Target, UMP-CMP kinase: MKPVVVFVLGGPGAGKGTQCARIVEKYGYTHLSAGDLLRDERKRPGSQYGELIENYIKEGEIVPVEITISLLKRAMDQTMAANSQKNKFLIDGFPRNEDNLQGWNKTMDGKADVSFVLFFDCDNEICIGRCLERGKSSGRSDDNRESLEKRIHTYLQSTRPIIDLYERMGKVRRVDASKSVDEVFEKVVQIFDKEG

Starting binder, a 123-residue nanobody: QVQLVESGGGLAQAGGSLRLSCAASGRLLHILLMAWFRQPPGKEREFVAAGVTRGSGTYYADSVKGRFTISRDNAKNTVYLQMNSLKPEDTAVYYCAAAFLFDPPNPEEYDYWGQGTQVTVSS

The site of interest on the kinase is mostly helical. It takes in residues from the stretches Q48 to E59, V65 to K73 and D99 to M108, along with P64 and K111 in loops. Numbering is sequential along each chain and follows no antibody scheme.

Every structure here is modelled, and every verdict on binding is a prediction from such a model, with nothing measured. Each mutant is built on the best design so far, called the working design, and compared with it. At the outset this is the starting nanobody, which the modelling cannot place reliably on the target.

## Mutant 1: L29F/R54L

For binding to the target, L29F/R54L is predicted to be harmful. It puts an aromatic ring in the binder's CDR1 and trades a positive charge in CDR2 for a hydrophobic side chain. Neither parent nor mutant has a dependable pose, so contacts cannot explain the decline. Both mutations are dropped.

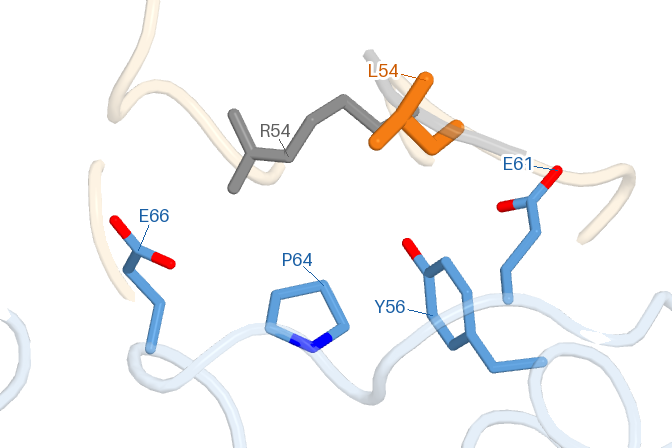
R54L is shown with target Y56, E61, P64 and E66, with the old side chain in gray, the new one in orange and the target's residues in blue. Throughout, dashed lines are the polar contacts of just the one model drawn; the text follows the consensus of the predictions, so the two can differ.

## Mutant 2: F102L/P105T

Checked in silico, F102L/P105T looks like a downgrade. The binder's CDR3 loses an aromatic ring and a proline that restricts its backbone. The loop may become more flexible, but its placement remains uncertain and no lost contact can be identified. The starting design stays.

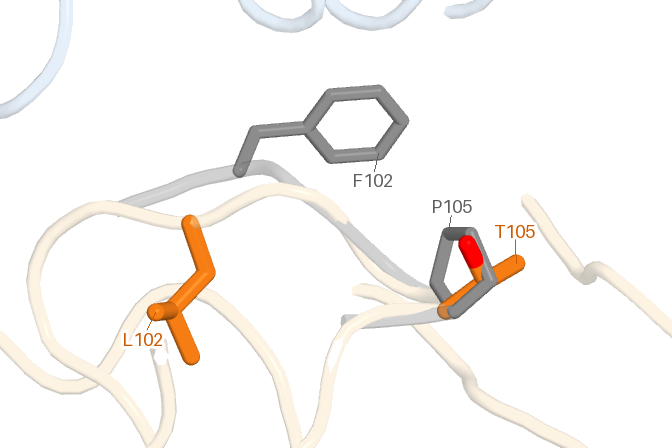
F102L/P105T is shown with the old binder laid onto the new pose and no target residue close enough to draw.

## Mutant 3: H30F/L32S

Here is what H30F/L32S does in the model: it lowers affinity. In the binder's CDR1, a polar ring becomes a nonpolar one and a leucine shrinks to a small polar serine. There is still no credible pose to show which change matters, and neither is kept.

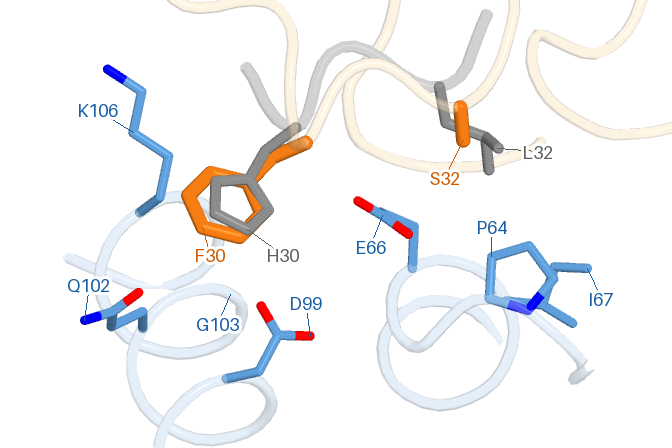
H30F/L32S is shown with target P64, E66, I67, D99, Q102, G103 and K106.

## Mutant 4: R27V/P104D

Compared with the working design, R27V/P104D produces looser predicted binding. Removing an arginine from CDR1 and adding an aspartate to CDR3 makes the binder more negative, and also costs it a proline. With the binding mode unresolved, the cause is unknown. The pair is set aside.

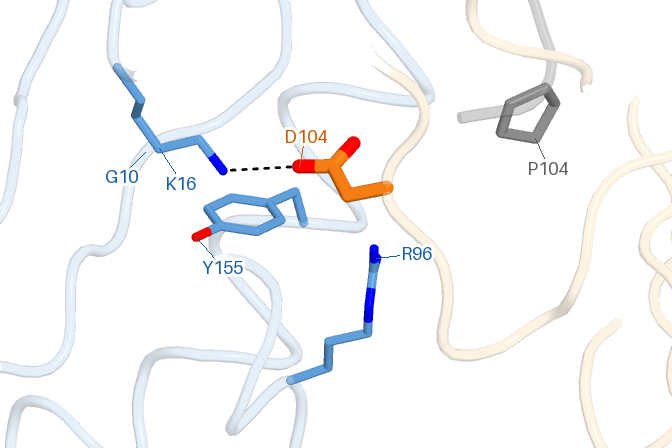
P104D is shown with target G10, K16, R96 and Y155, with the old binder laid onto the new pose.

## Mutant 5: Y59H/D111F

Y59H/D111F yields a binder expected to grip the target less firmly. A CDR2 tyrosine gives way to a smaller ring, and a CDR3 acid to a hydrophobic one. Neither version docks convincingly enough to suggest why, and the working design is unchanged.

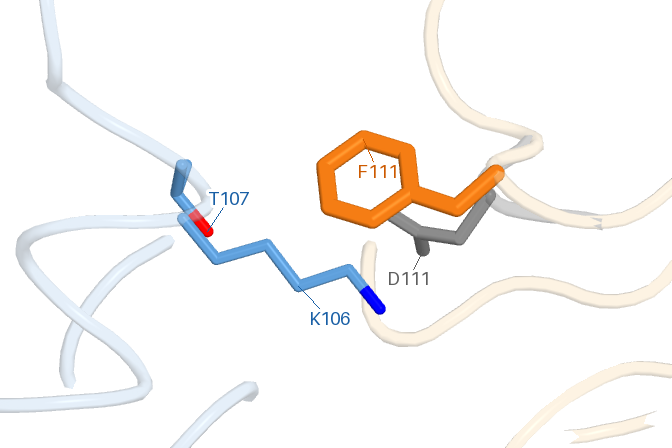
D111F is shown with target K106 and T107, with the old binder laid onto the new pose.

## Mutant 6: F100Q/L101Y

F100Q/L101Y is computed to be detrimental to binding. Adjacent hydrophobic residues in the binder's CDR3 become a flexible amide and a bulky phenol. The model again finds no trustworthy placement, so the result has no structural explanation. Both are discarded.

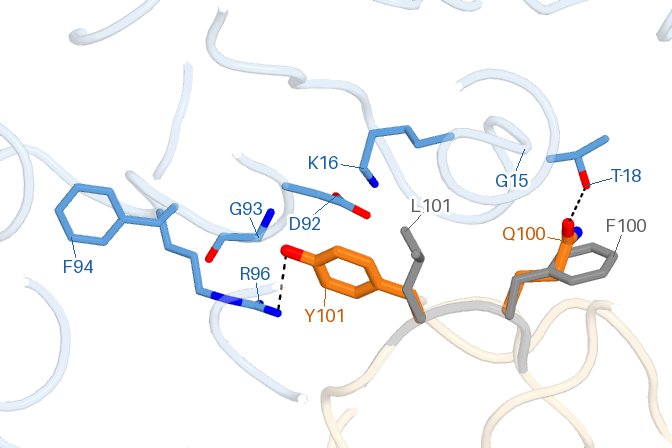
F100Q/L101Y is shown with target G15, K16, T18, D92, G93, F94 and R96, with the old binder laid onto the new pose.

## Mutant 7: R27M/F100H

In silico, R27M/F100H looks like an upgrade. The nanobody now adopts a credible pose, in which its CDR3 H100 rests against target T107 and its CDR1 M27 grazes target K106.

Histidine keeps a flat ring while adding polarity, which may suit a threonine neighbour. Losing the arginine could also relieve repulsion from target K106. Yet earlier mutants with valine at 27 or a polar glutamine at 100 fare worse alongside other partners, so neither idea is established and the credit belongs to the pair. It becomes the working design.

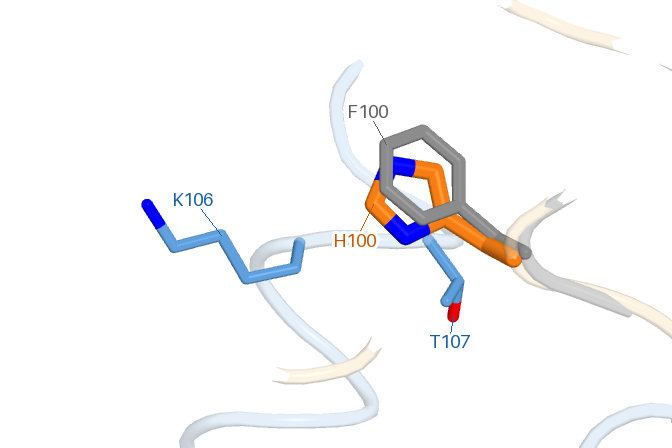
F100H is shown with target K106 and T107.

## Mutant 8: V52L/Y59T

The predicted effect of V52L/Y59T is to lower affinity. In the working design's CDR2, V52 packs against the target's L52, while Y59 brushes target Q48 and L52. After the mutations the pose is no longer reliable. A longer side chain at binder position 52 may crowd the target leucine, or threonine may be too short to cover its edge. Neither is carried forward.

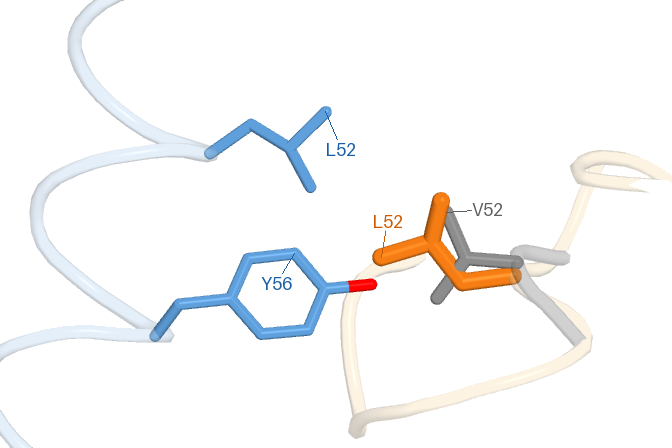
The binder's V52L is shown with target L52 and Y56.

## Mutant 9: L29S/H30Y

Relative to the working design, L29S/H30Y produces much tighter predicted binding. Both positions are in CDR1. Binder position 29 stays peripheral, exchanging a light touch on target Q102 for one on K106.

The larger contact change is at binder position 30. Histidine lies against target E66, Q102, G103 and K106, with hydrogen bonds to E66 and the G103 backbone. Tyrosine gives up those bonds but keeps the packing and extends it to V65 and D99. It also hydrogen-bonds to target Q102 and to both the side chain and backbone of D99. The longer, hydroxyl-tipped ring plausibly fills this space between helices better, although a contribution from S29 cannot be excluded. Both mutations are adopted.

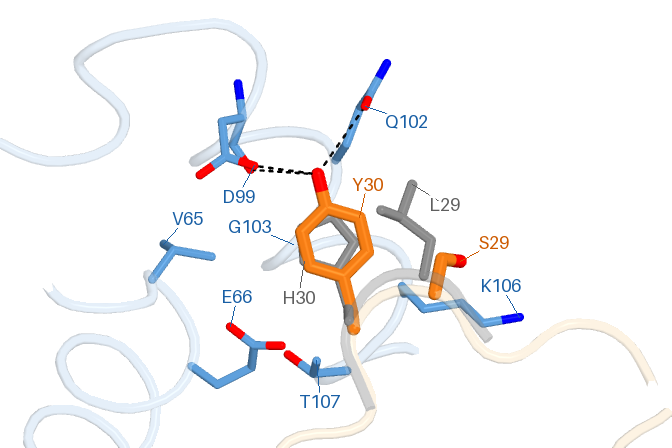
L29S/H30Y is shown with target V65, E66, D99, Q102, G103, K106 and T107.

## Mutant 10: I31R/Y59H

I31R/Y59H yields a binder predicted to hold the target far less firmly. Beforehand, CDR1 I31 only skims target E66, and CDR2 Y59 makes slight contact with target Q48 and L52. Afterwards the model cannot settle on a pose.

An arginine near a glutamate might seem attractive, but a salt bridge needs room and the proper geometry. The light contacts do not account for so large a loss, and the mutations may instead disturb the shape of the loops. The working design stands.

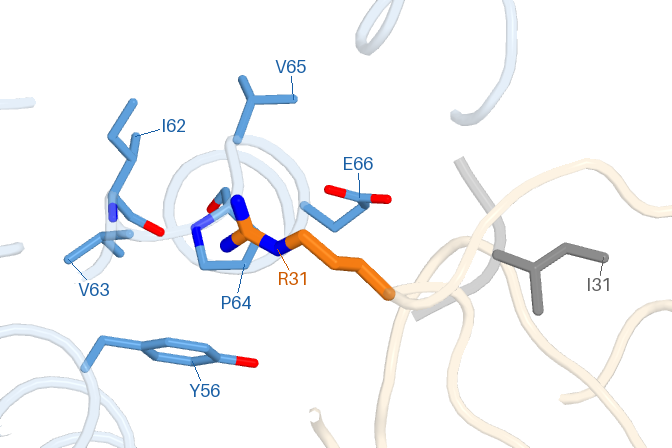
I31R is shown with target Y56, I62, V63, P64, V65 and E66, with the mutant laid onto the earlier design's pose.

## Mutant 11: F102I/E109F

For predicted binding, F102I/E109F is very harmful. In the binder's CDR3, F102 packs against target Q48, Y49 and L52, and its backbone hydrogen-bonds to Y49 and S70. Isoleucine retains only the Y49 packing and the S70 bond, which suggests it cannot cover the same surface. Binder E109 forms a salt bridge with target K73, whereas F109 simply leans on K73 and K111 without pairing their charge.

The pose also shifts. Binder L32 and R54 gain packing against target Y56, and the R54 backbone bonds to target N55. Meanwhile binder Y30 loses its packing on V65 and E66 and its bond to the D99 side chain. The new contacts evidently do not compensate, and the mutant is rejected.

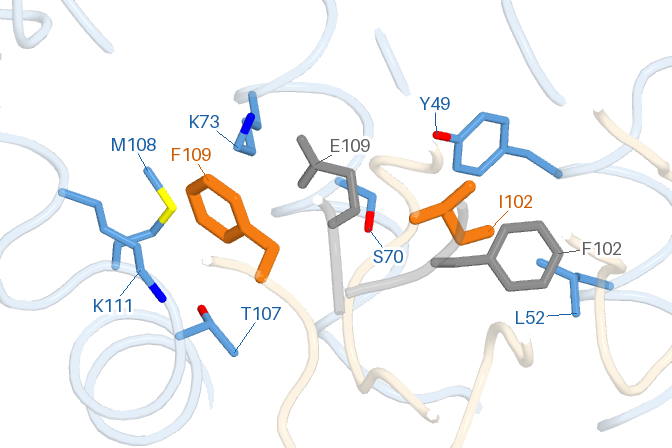
F102I/E109F is shown with target Y49, L52, S70, K73, T107, M108 and K111.

## Mutant 12: Y30D/F102H

Tested computationally, Y30D/F102H looks like a major downgrade. It replaces the CDR1 tyrosine bonded to target D99 and Q102, and the CDR3 phenylalanine lying on target Q48, Y49 and L52. No dependable pose survives.

Aspartate lacks the ring and would bring negative charge close to target E66 and D99. Histidine is smaller and more polar than phenylalanine, probably a poorer match for the target's tyrosine and leucine. Either could explain the loss, and both are dropped.

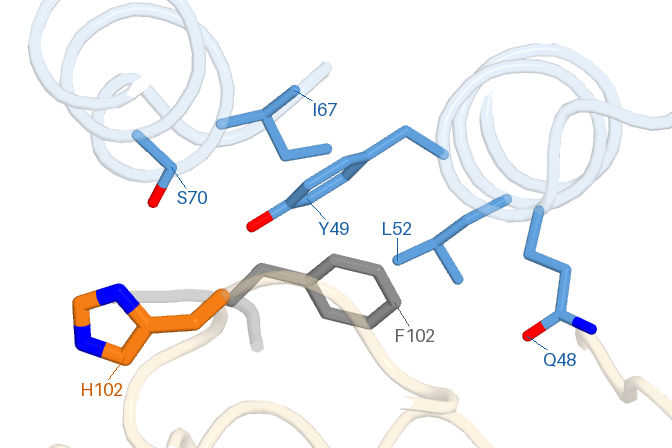
F102H is shown with target Q48, Y49, L52, I67 and S70.

## Mutant 13: G57T/P105D

According to the model, G57T/P105D raises affinity. The CDR2 glycine has no consistent target contact, while T57 packs against target L52 and hydrogen-bonds to N55. Threonine's methyl and hydroxyl suit such a mixed patch. Binder V52 loses its own contact with target L52, so some packing is exchanged rather than added.

CDR3 position 105 makes no lasting contact as either proline or aspartate. T57 is therefore the likelier source of the gain, though D105 could act indirectly. Both enter the working design.

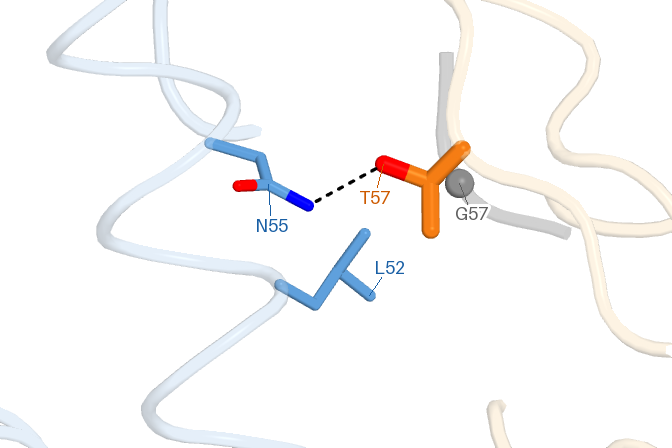
G57T is shown with target L52 and N55.

## Mutant 14: L32T/L101A

Against the working design, L32T/L101A produces far looser predicted binding. Binder L32 in CDR1 sits on target P64, E66 and I67, and binder L101 in CDR3 nestles among target I69, S70, K73 and T107. With both shortened, the placement becomes uncertain. Threonine and alanine probably leave hydrophobic surface unfilled, though their separate costs are unknown. The leucines stay.

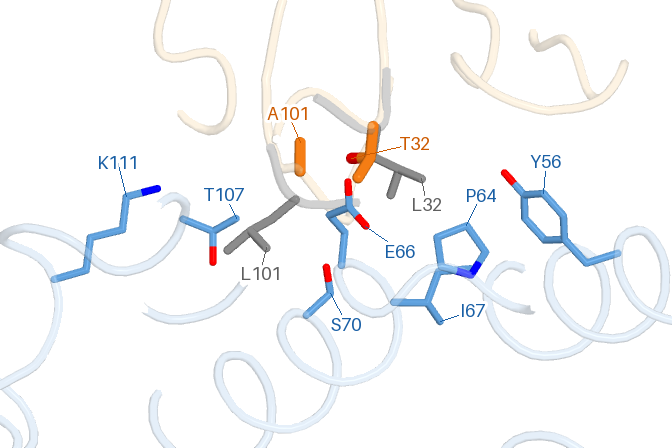
L32T/L101A is shown with target Y56, P64, E66, I67, S70, T107 and K111, with the mutant laid onto the earlier design's pose.

## Mutant 15: Y30F/R54S

Y30F/R54S yields a binder with a much weaker computed grip. In CDR1, F30 packs against the same target residues as tyrosine, but without the hydroxyl it loses the hydrogen bonds to D99. In CDR2, S54 preserves the backbone bond to target Y56 and adds a side-chain bond to it, but gives up arginine's packing on P64 and salt bridge with E66.

Much of the packing survives, so the lost polar interactions are a likely cause. The cost cannot be divided between the two positions, and neither mutation is kept.

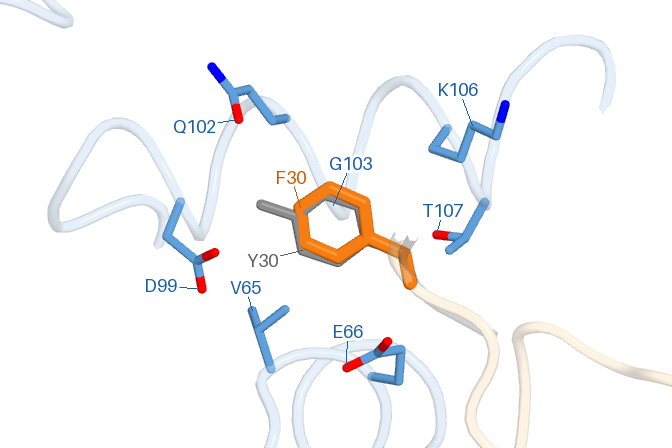
Y30F is shown with target V65, E66, D99, Q102, G103, K106 and T107.

## The resulting design

The best design overall is mutant 13, which carries R27M/L29S/H30Y/G57T/F100H/P105D. It has a confidently modelled interface and is predicted to bind far better than the starting nanobody.

Its sequence: QVQLVESGGGLAQAGGSLRLSCAASGMLSYILLMAWFRQPPGKEREFVAAGVTRGSTTYYADSVKGRFTISRDNAKNTVYLQMNSLKPEDTAVYYCAAAHLFDPDNPEEYDYWGQGTQVTVSS

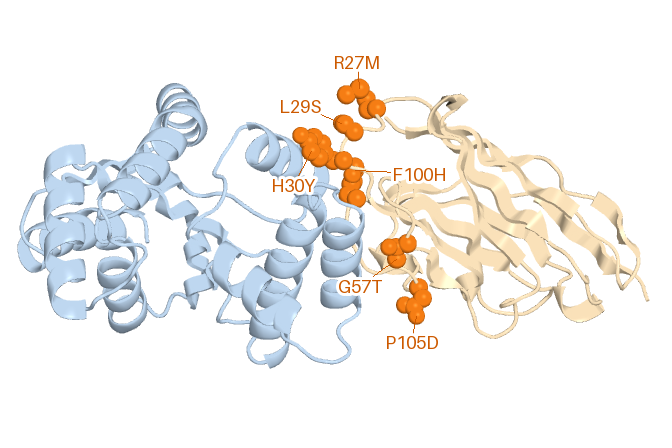
The whole final complex is shown with the target in pale blue, the binder in pale orange and the side chains that differ from the start as orange spheres.

## What the target wants

The predictions favor a binder that engages these helices with all three CDRs. In CDR1, they favor tyrosine at 30, with its ring between target V65 and E66 on one side and Q102, G103 and K106 on the other, and its hydroxyl bonded to D99. Position 32 calls for a leucine-sized hydrophobe against target P64, E66 and I67.

In CDR2, the preferred arrangement has binder R54 pairing with target E66, and small hydroxyl-bearing residues at the neighbouring helix: S56 bonded to target E59, and T57 meeting target L52 and N55.

In CDR3, the models favor H100 against target K106 and T107, L101 filling the space by target I69 and S70, and an aromatic F102 on target Q48, Y49 and L52. Acidic side chains complement the target's lysines, with binder D111 pairing with K111 in the final model and binder E109 with K73 in an earlier one.

Because mutations are always tested in pairs, these single-position preferences are inferences. The predictions argue against shrinking the binder's leucines at 32 and 101, replacing its F102, removing the hydroxyl or adding an acid at 30, and giving up salt bridges for neutral contacts. Even lightly touching positions such as binder 31 and 59 should not be assumed free to change.